Q: The target is a winged helix-turn-helix transcriptional regulator from Streptomycetaceae.

Target sequence: MRIADDLQRQIESGKIPPGAKLPGELELSEAYRVSAGTVRRAVRELRERGLVATLAAKGTYVVDQAAE

Starting minibinder sequence: SFEAEFDRLLEPYKKEPRHSALADVFSAVLENGEEYKARPEFKEKLRKALAAVPGLSKAKQKEYLALFEKAAAVPAGDDAGKERLFRIFLRPPQ

The two are predicted to dock like this:
Amino acid sequence: MRIADDLQRQIESGKIPPGAKLPGELELSEAYRVSAGTVRRAVRELRERGLVATLAAKGTYVVDQAAE
Amino acid sequence: SFEAEFDRLLEPYKKEPRHSALADVFSAVLENGEEYKARPEFKEKLRKALAAVPGLSKAKQKEYLALFEKAAAVPAGDDAGKERLFRIFLRPPQ
Repeated sequence: MRIADDLQRQIESGKIPPGAKLPGELELSEAYRVSAGTVRRAVRELRERGLVATLAAKGTYVVDQAAE
Repeated sequence: SFEAEFDRLLEPYKKEPRHSALADVFSAVLENGEEYKARPEFKEKLRKALAAVPGLSKAKQKEYLALFEKAAAVPAGDDAGKERLFRIFLRPPQ
């Protein structure tokens, strides 16, 4: 499974709405049964796709695509 | 340095002006508000980048600049204020 693609589908469907905080690395690691490193790579892909942005020490948040 | 980081984060926006690219710059300003305020050239660089975007209205440019001024004004220890303003930036009012 491509975790970044799955999360993107949830963002696009509104299951994770704009402005919402993604689950943390531990939570995502448990949900997808993968390592923290795999989660970090997936989140990096989402950032490169423009779907999320990170606030240091607070987490990663969904960017509203309508703001584009 | 903050200057180098600001310039690096602004480059993707200059190449492909997406709101998400500005969110990364906004996050950096939230974390370095005093440095942003200390040198007016940061605001000028942002103003020039916004003015170069085809189809971005003057009103929207002013909105972005005002949000960045608010970000810079958040006190260094006010983590809740940083998060609140960041979430507003990620989903701006219609």

A: All structures and outcomes here are computed rather than measured, so real binding may differ.

Q: Which direction does binding move with the binder mutations Asp24Trp and Leu30Gly?

A: Downward, by prediction, so the parent sequence, the best design so far, stays. In binder helix 2, Asp24 grazes target Arg47, Ala53 and Thr54, while Leu30 rests against target Leu55. The mutant cannot be placed reliably, and either added bulk or lost packing could be responsible.

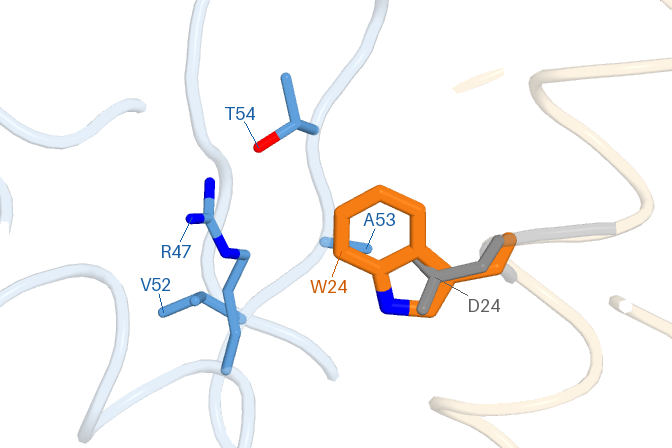
Asp24Trp, with the old side chain gray, the new one orange, and target Arg47, Val52, Ala53 and Thr54 blue. Dashes in these pictures mark polar contacts in a single prediction; the text counts only contacts that most of the models share.

Q: Is Asp24Ile with Phe86Leu worth synthesizing for tighter binding?

A: No, it is predicted to bind worse. Ile24 makes only glancing contact. In helix 6, Phe86 covers target Ala53, Thr54, Leu55 and Tyr61, and the smaller leucine misses Thr54. Binder Arg18 and Ser27 also lose hydrogen bonds. Neither mutation can be blamed alone.

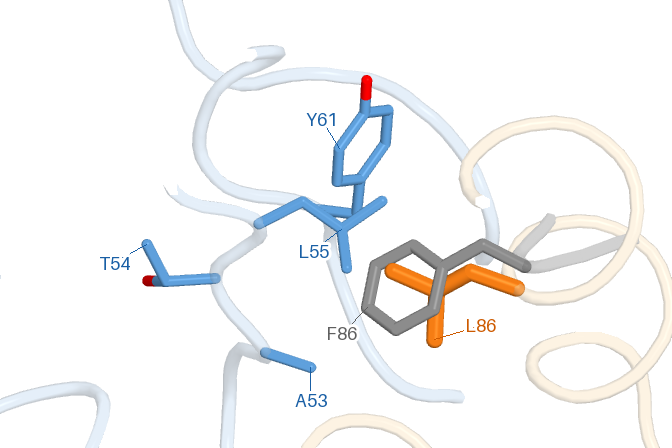
Phe86Leu beside target Ala53, Thr54, Leu55 and Tyr61.

Q: True or false: Leu30Arg would outperform the parent sequence.

A: False, it is expected to underperform badly, and no dependable binding mode emerges. Charged arginine is probably a poor substitute for leucine against the target's hydrophobic Leu55.

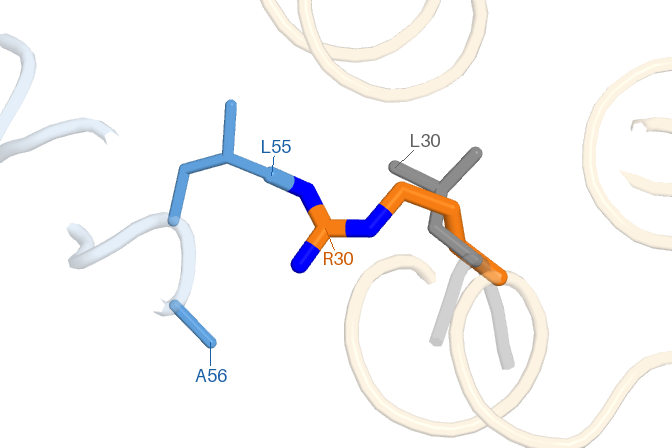
Leu30Arg beside target Leu55 and Ala56.

Q: Which way does binding move with Arg91Asn?

A: Upward in the prediction, and the mutation is kept. In the loop after helix 6, Arg91 lies against target Pro18 and Asp64. Asparagine retains the Pro18 contact and hydrogen-bonds to that residue's backbone, suggesting that a short amide has the reach this spot needs.

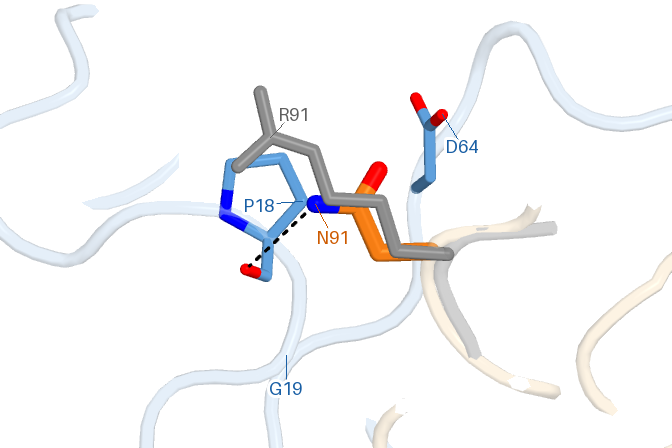
Arg91Asn near target Pro18, Gly19 and Asp64.

Q: Is the mutant with Glu83Trp and Phe86Leu worth making?

A: No, predicted binding is far worse, with no trustworthy placement. Tryptophan replaces a glutamate that hydrogen-bonds to target Tyr61, while leucine removes the neighboring aromatic ring. Either could disrupt the fit of helix 6.

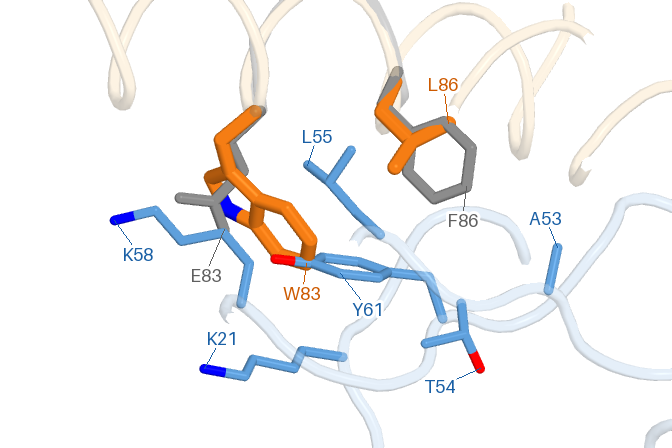
Glu83Trp and Phe86Leu laid onto the parent's pose, with target Lys21, Ala53, Thr54, Leu55, Lys58 and Tyr61.

Q: True or false: Ala23Ile would beat the parent sequence.

A: False, it is predicted to fall far behind. Ala23 in helix 2 just reaches target Ala53. The mutant's position is uncertain, but there may be no room for a branched side chain.

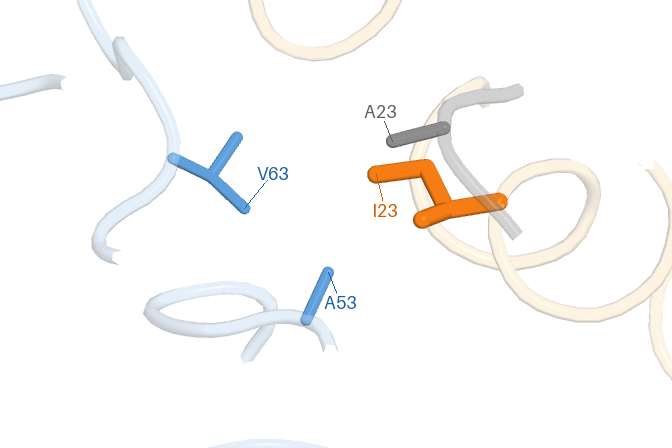
Ala23Ile near target Ala53 and Val63.

Q: Where does binding go with Glu31Asn and Leu90Val?

A: Upward, as modelled, and both join the parent sequence. Binder position 31 only skims target Leu55 and Ala56 either way. Val90 in helix 6 gives up target Tyr61 but keeps the packing against target Val63 and a backbone-to-backbone hydrogen bond with target Asp64. Binder Ser27 and Asn91 gain packing, perhaps reflecting a closer fit, though neither mutation earns sole credit.

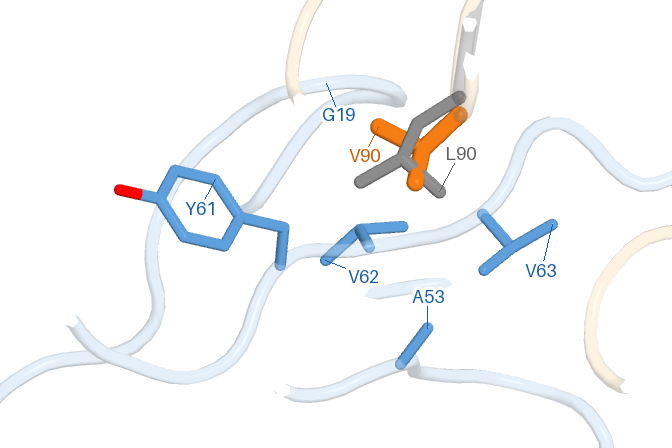
Leu90Val among target Gly19, Ala53, Tyr61, Val62 and Val63.

Q: Is Val90Ala worth synthesizing?

A: No, it is expected to bind far worse. Alanine still meets target Val63 and Asp64, but binder Asn91 loses its packing against target Gly19 and Asp64. A lone methyl group probably underfills the site.

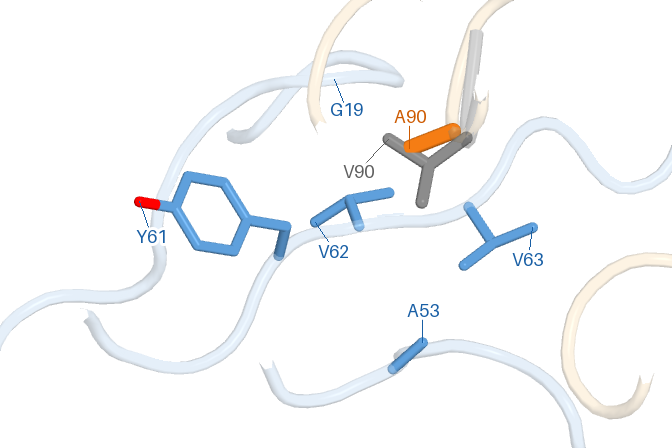
Val90Ala among target Gly19, Ala53, Tyr61, Val62 and Val63.

Q: True or false: Tyr64Asn with Phe86Met would outperform the parent sequence.

A: False, a tie is predicted, and neither is kept. In helix 5, Asn64 loses tyrosine's hydrogen bond and packing with target Glu68. Flexible, hydrophobic Met86 still covers target Ala53, Leu55 and Tyr61, though not Thr54. New hydrogen bonds from binder Ser20 and Asp24 may offset the losses.

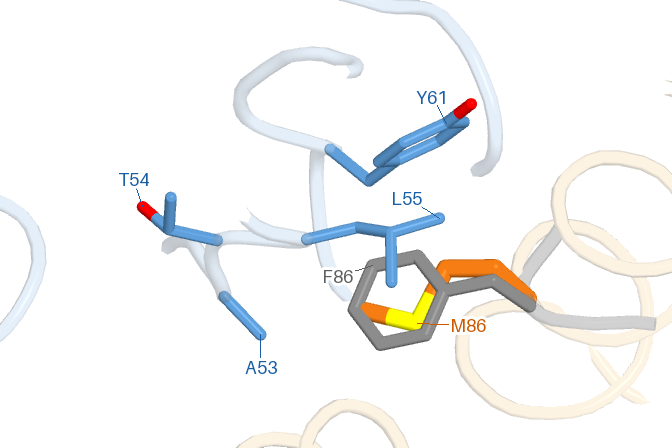
Phe86Met beside target Ala53, Thr54, Leu55 and Tyr61.

Q: Which direction does binding move with Asn91Arg?

A: Sharply downward, by prediction. Arginine still touches target Pro18 and Gly19 but lacks the hydrogen bond to the Pro18 backbone, supporting the idea that this bond matters. Binder Asp79 also loses its salt bridge to target Lys58.

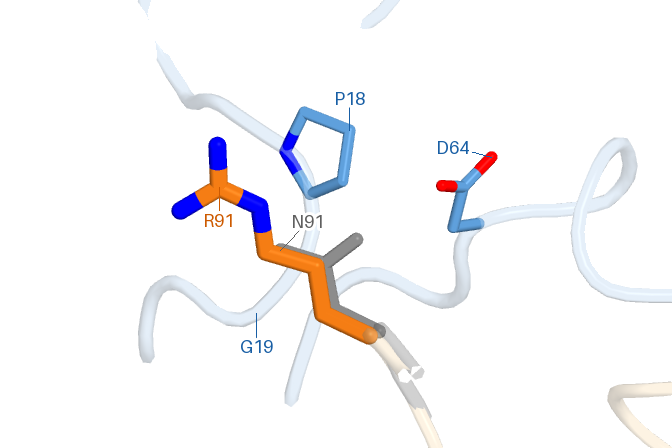
Asn91Arg near target Pro18, Gly19 and Asp64.

Q: Would Glu83Arg with Asn91Leu be worth making?

A: No, modelled binding is far worse, with no reliable arrangement. Leucine's side chain cannot hydrogen-bond to target Pro18. Arginine replaces the glutamate that bonds to target Tyr61 and touches Lys58, but its share of the loss is unknown.

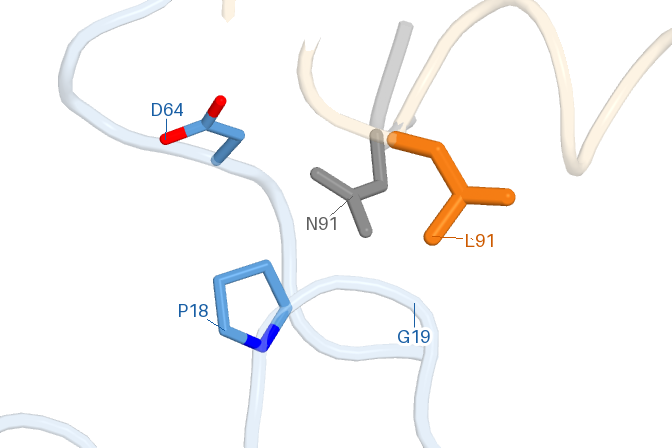
Asn91Leu near target Pro18, Gly19 and Asp64.

Q: True or false: His19Arg with Asn91Val would beat the parent sequence.

A: False, it is expected to do far worse. Arg19 in helix 2 keeps histidine's packing and adds a hydrogen bond to target Ala67 and a salt bridge to target Glu68. However, Val91 loses the bond to target Pro18, and binder Leu30 leaves target Leu55. Those losses may outweigh the gains.

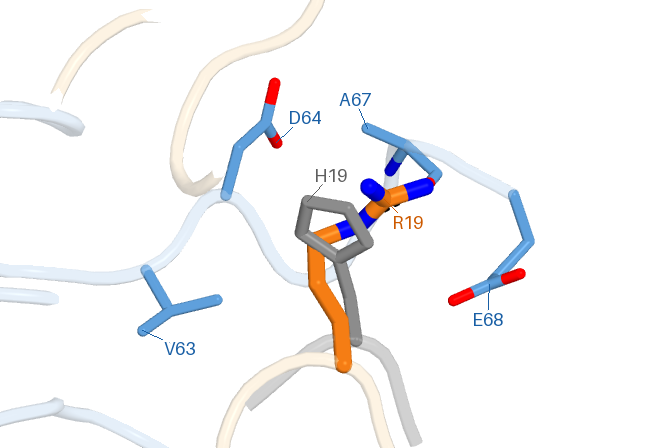
His19Arg near target Val63, Asp64, Ala67 and Glu68.

Q: Which way does Lys82Ala move binding?

A: Steeply downward in the prediction. Both residues, in helix 6, merely brush target Leu55. Binder Leu56 and Tyr64 lose touch with target Glu68, but the contacts do not explain so large a drop.

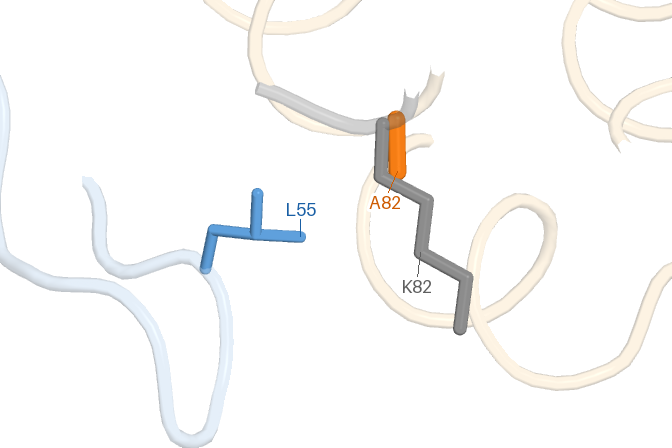
Lys82Ala beside target Leu55.

Q: Is Ser20Ala worth synthesizing?

A: No, it is predicted to bind worse. Alanine sits against target Gly50 and Val63, as serine does. The hydroxyl may matter because it bonds to the Gly50 backbone in several related designs, although not in this parent sequence.

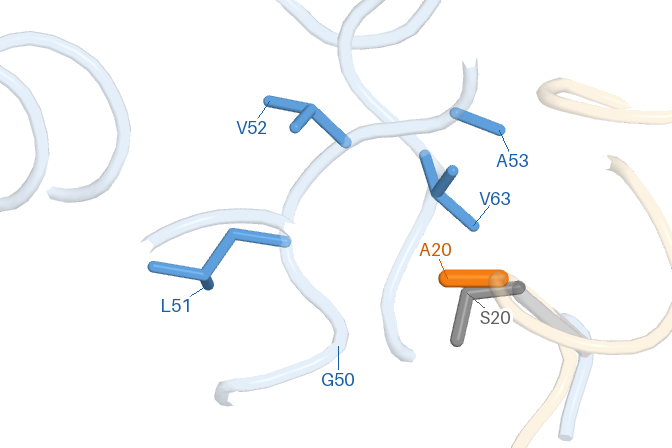
Ser20Ala near target Gly50, Leu51, Val52, Ala53 and Val63.

Q: True or false: Arg18Phe would outperform the parent sequence.

A: False, predicted binding is far weaker. From a binder loop, Arg18 hydrogen-bonds to the backbone of target Glu48. Phenylalanine cannot donate that bond and only grazes target Glu68, so a polar anchor is probably lost.

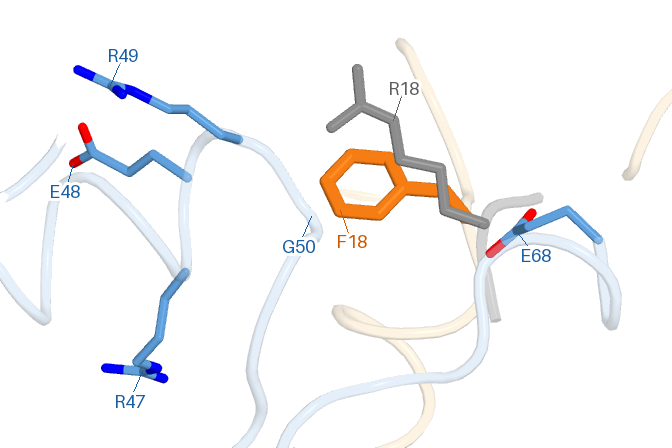
Arg18Phe with target Arg47, Glu48, Arg49, Gly50 and Glu68.

Q: Where does binding go with Ser27Gly?

A: Upward, as computed, and glycine is carried forward. Serine's hydrogen bond to the backbone of target Thr54 disappears, and its contact with target Leu55 fades. Binder Asp24 now bonds to that backbone and rests against target Ala53, while binder Arg18 gains a bond to target Arg49. Removing the side chain may let helix 2 settle better.

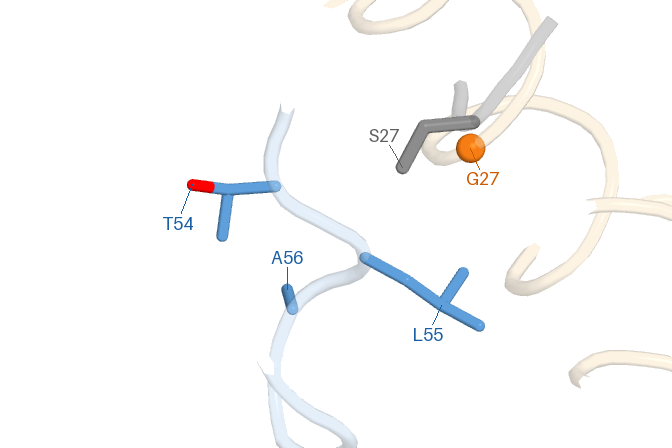
Ser27Gly beside target Thr54, Leu55 and Ala56.

Q: Is Gly27Ser with Val90Ile worth making?

A: No, it is expected to bind far worse. Serine regains its bond to target Thr54, and isoleucine additionally reaches target Gly19 and Tyr61. Yet binder Leu30, Asn31 and Glu83 lose contacts with target Leu55, Ala56 and Lys58, respectively. Extra bulk at either site may shift the helices.

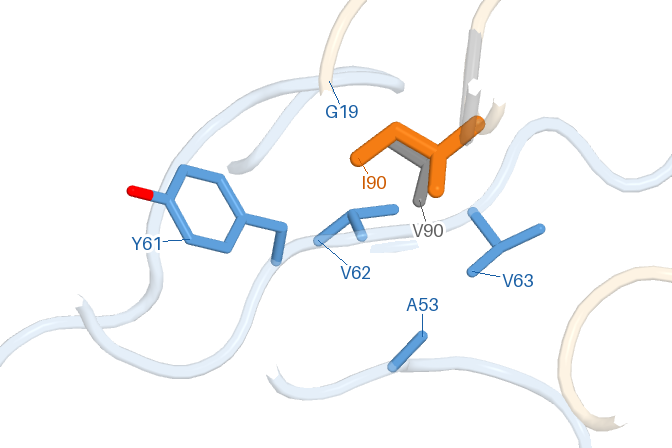
Val90Ile among target Gly19, Ala53, Tyr61, Val62 and Val63.

Q: True or false: Glu83Gln with Phe86Leu would beat the parent sequence.

A: False, it is predicted to underperform. Glutamine keeps the contact with target Lys58, while leucine loses target Ala53 and Thr54. Reduced coverage of that strand is a plausible cause, though the pairing leaves it unproven.

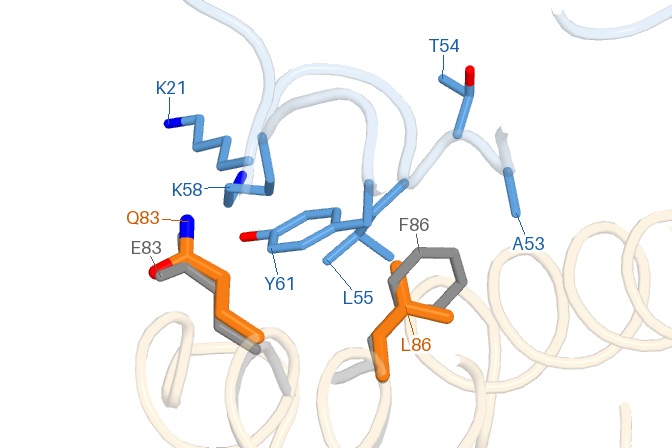
Glu83Gln and Phe86Leu with target Lys21, Ala53, Thr54, Leu55, Lys58 and Tyr61.

Q: Which direction does binding move with Glu83Lys?

A: Nowhere; predicted binding stays about flat, so Glu83 remains. Lysine also lies against target Lys58, which gains a hydrogen bond from binder Asn31. Negative charge therefore seems unnecessary at position 83.

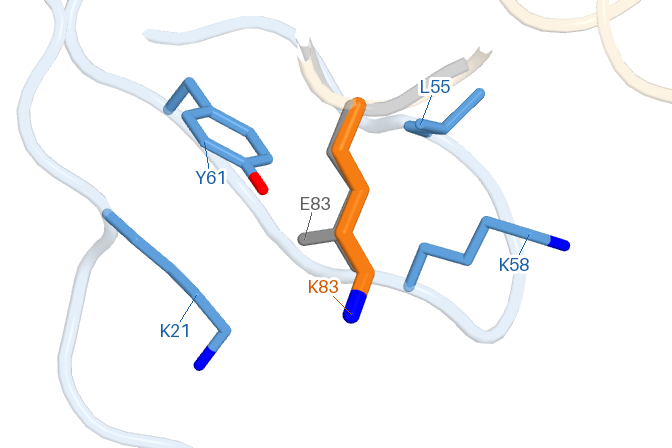
Glu83Lys near target Lys21, Leu55, Lys58 and Tyr61.

Q: Which design is best overall?

A: The one carrying Ser27Gly, Glu31Asn, Leu90Val and Arg91Asn. It is predicted to bind far better than the start, with a confidently modelled interface.

Final sequence: SFEAEFDRLLEPYKKEPRHSALADVFGAVLNNGEEYKARPEFKEKLRKALAAVPGLSKAKQKEYLALFEKAAAVPAGDDAGKERLFRIFVNPPQ

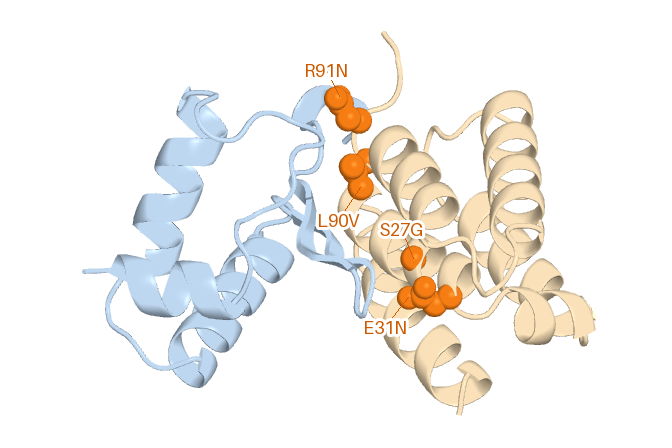
The final complex, with the target pale blue, the binder pale orange and the changed side chains as orange spheres.

Q: What does this target want from a binder?

A: The predictions favor hydrophobic cover for the target's strands: binder Leu30 against target Leu55, Phe86 across target Ala53 to Leu55 and Tyr61, and Val90 against target Val63. Size seems to matter. At binder position 90, designs with valine beat those with alanine, leucine or isoleucine. At 86, methionine appears tolerable, while every leucine mutant falls behind, always alongside another mutation.

Around that core, they favor hydrogen bonds to the target's backbone: binder Asn91 to target Pro18, Arg18 to target Glu48 and Arg49, Asp24 to target Thr54, and Asn31 to target Ala56. The support is clearest for Asn91 and Arg18. They also favor keeping binder Ser20 and Lys82, with alanine at 23 and glycine at 27, whereas position 83 accepts either charge.

The changes to avoid are bulk at binder position 23, arginine at 30 or 91, and hydrophobic replacements for the polar anchors. Added contacts alone are a poor guide to predicted binding, since gains at one spot can come with losses elsewhere.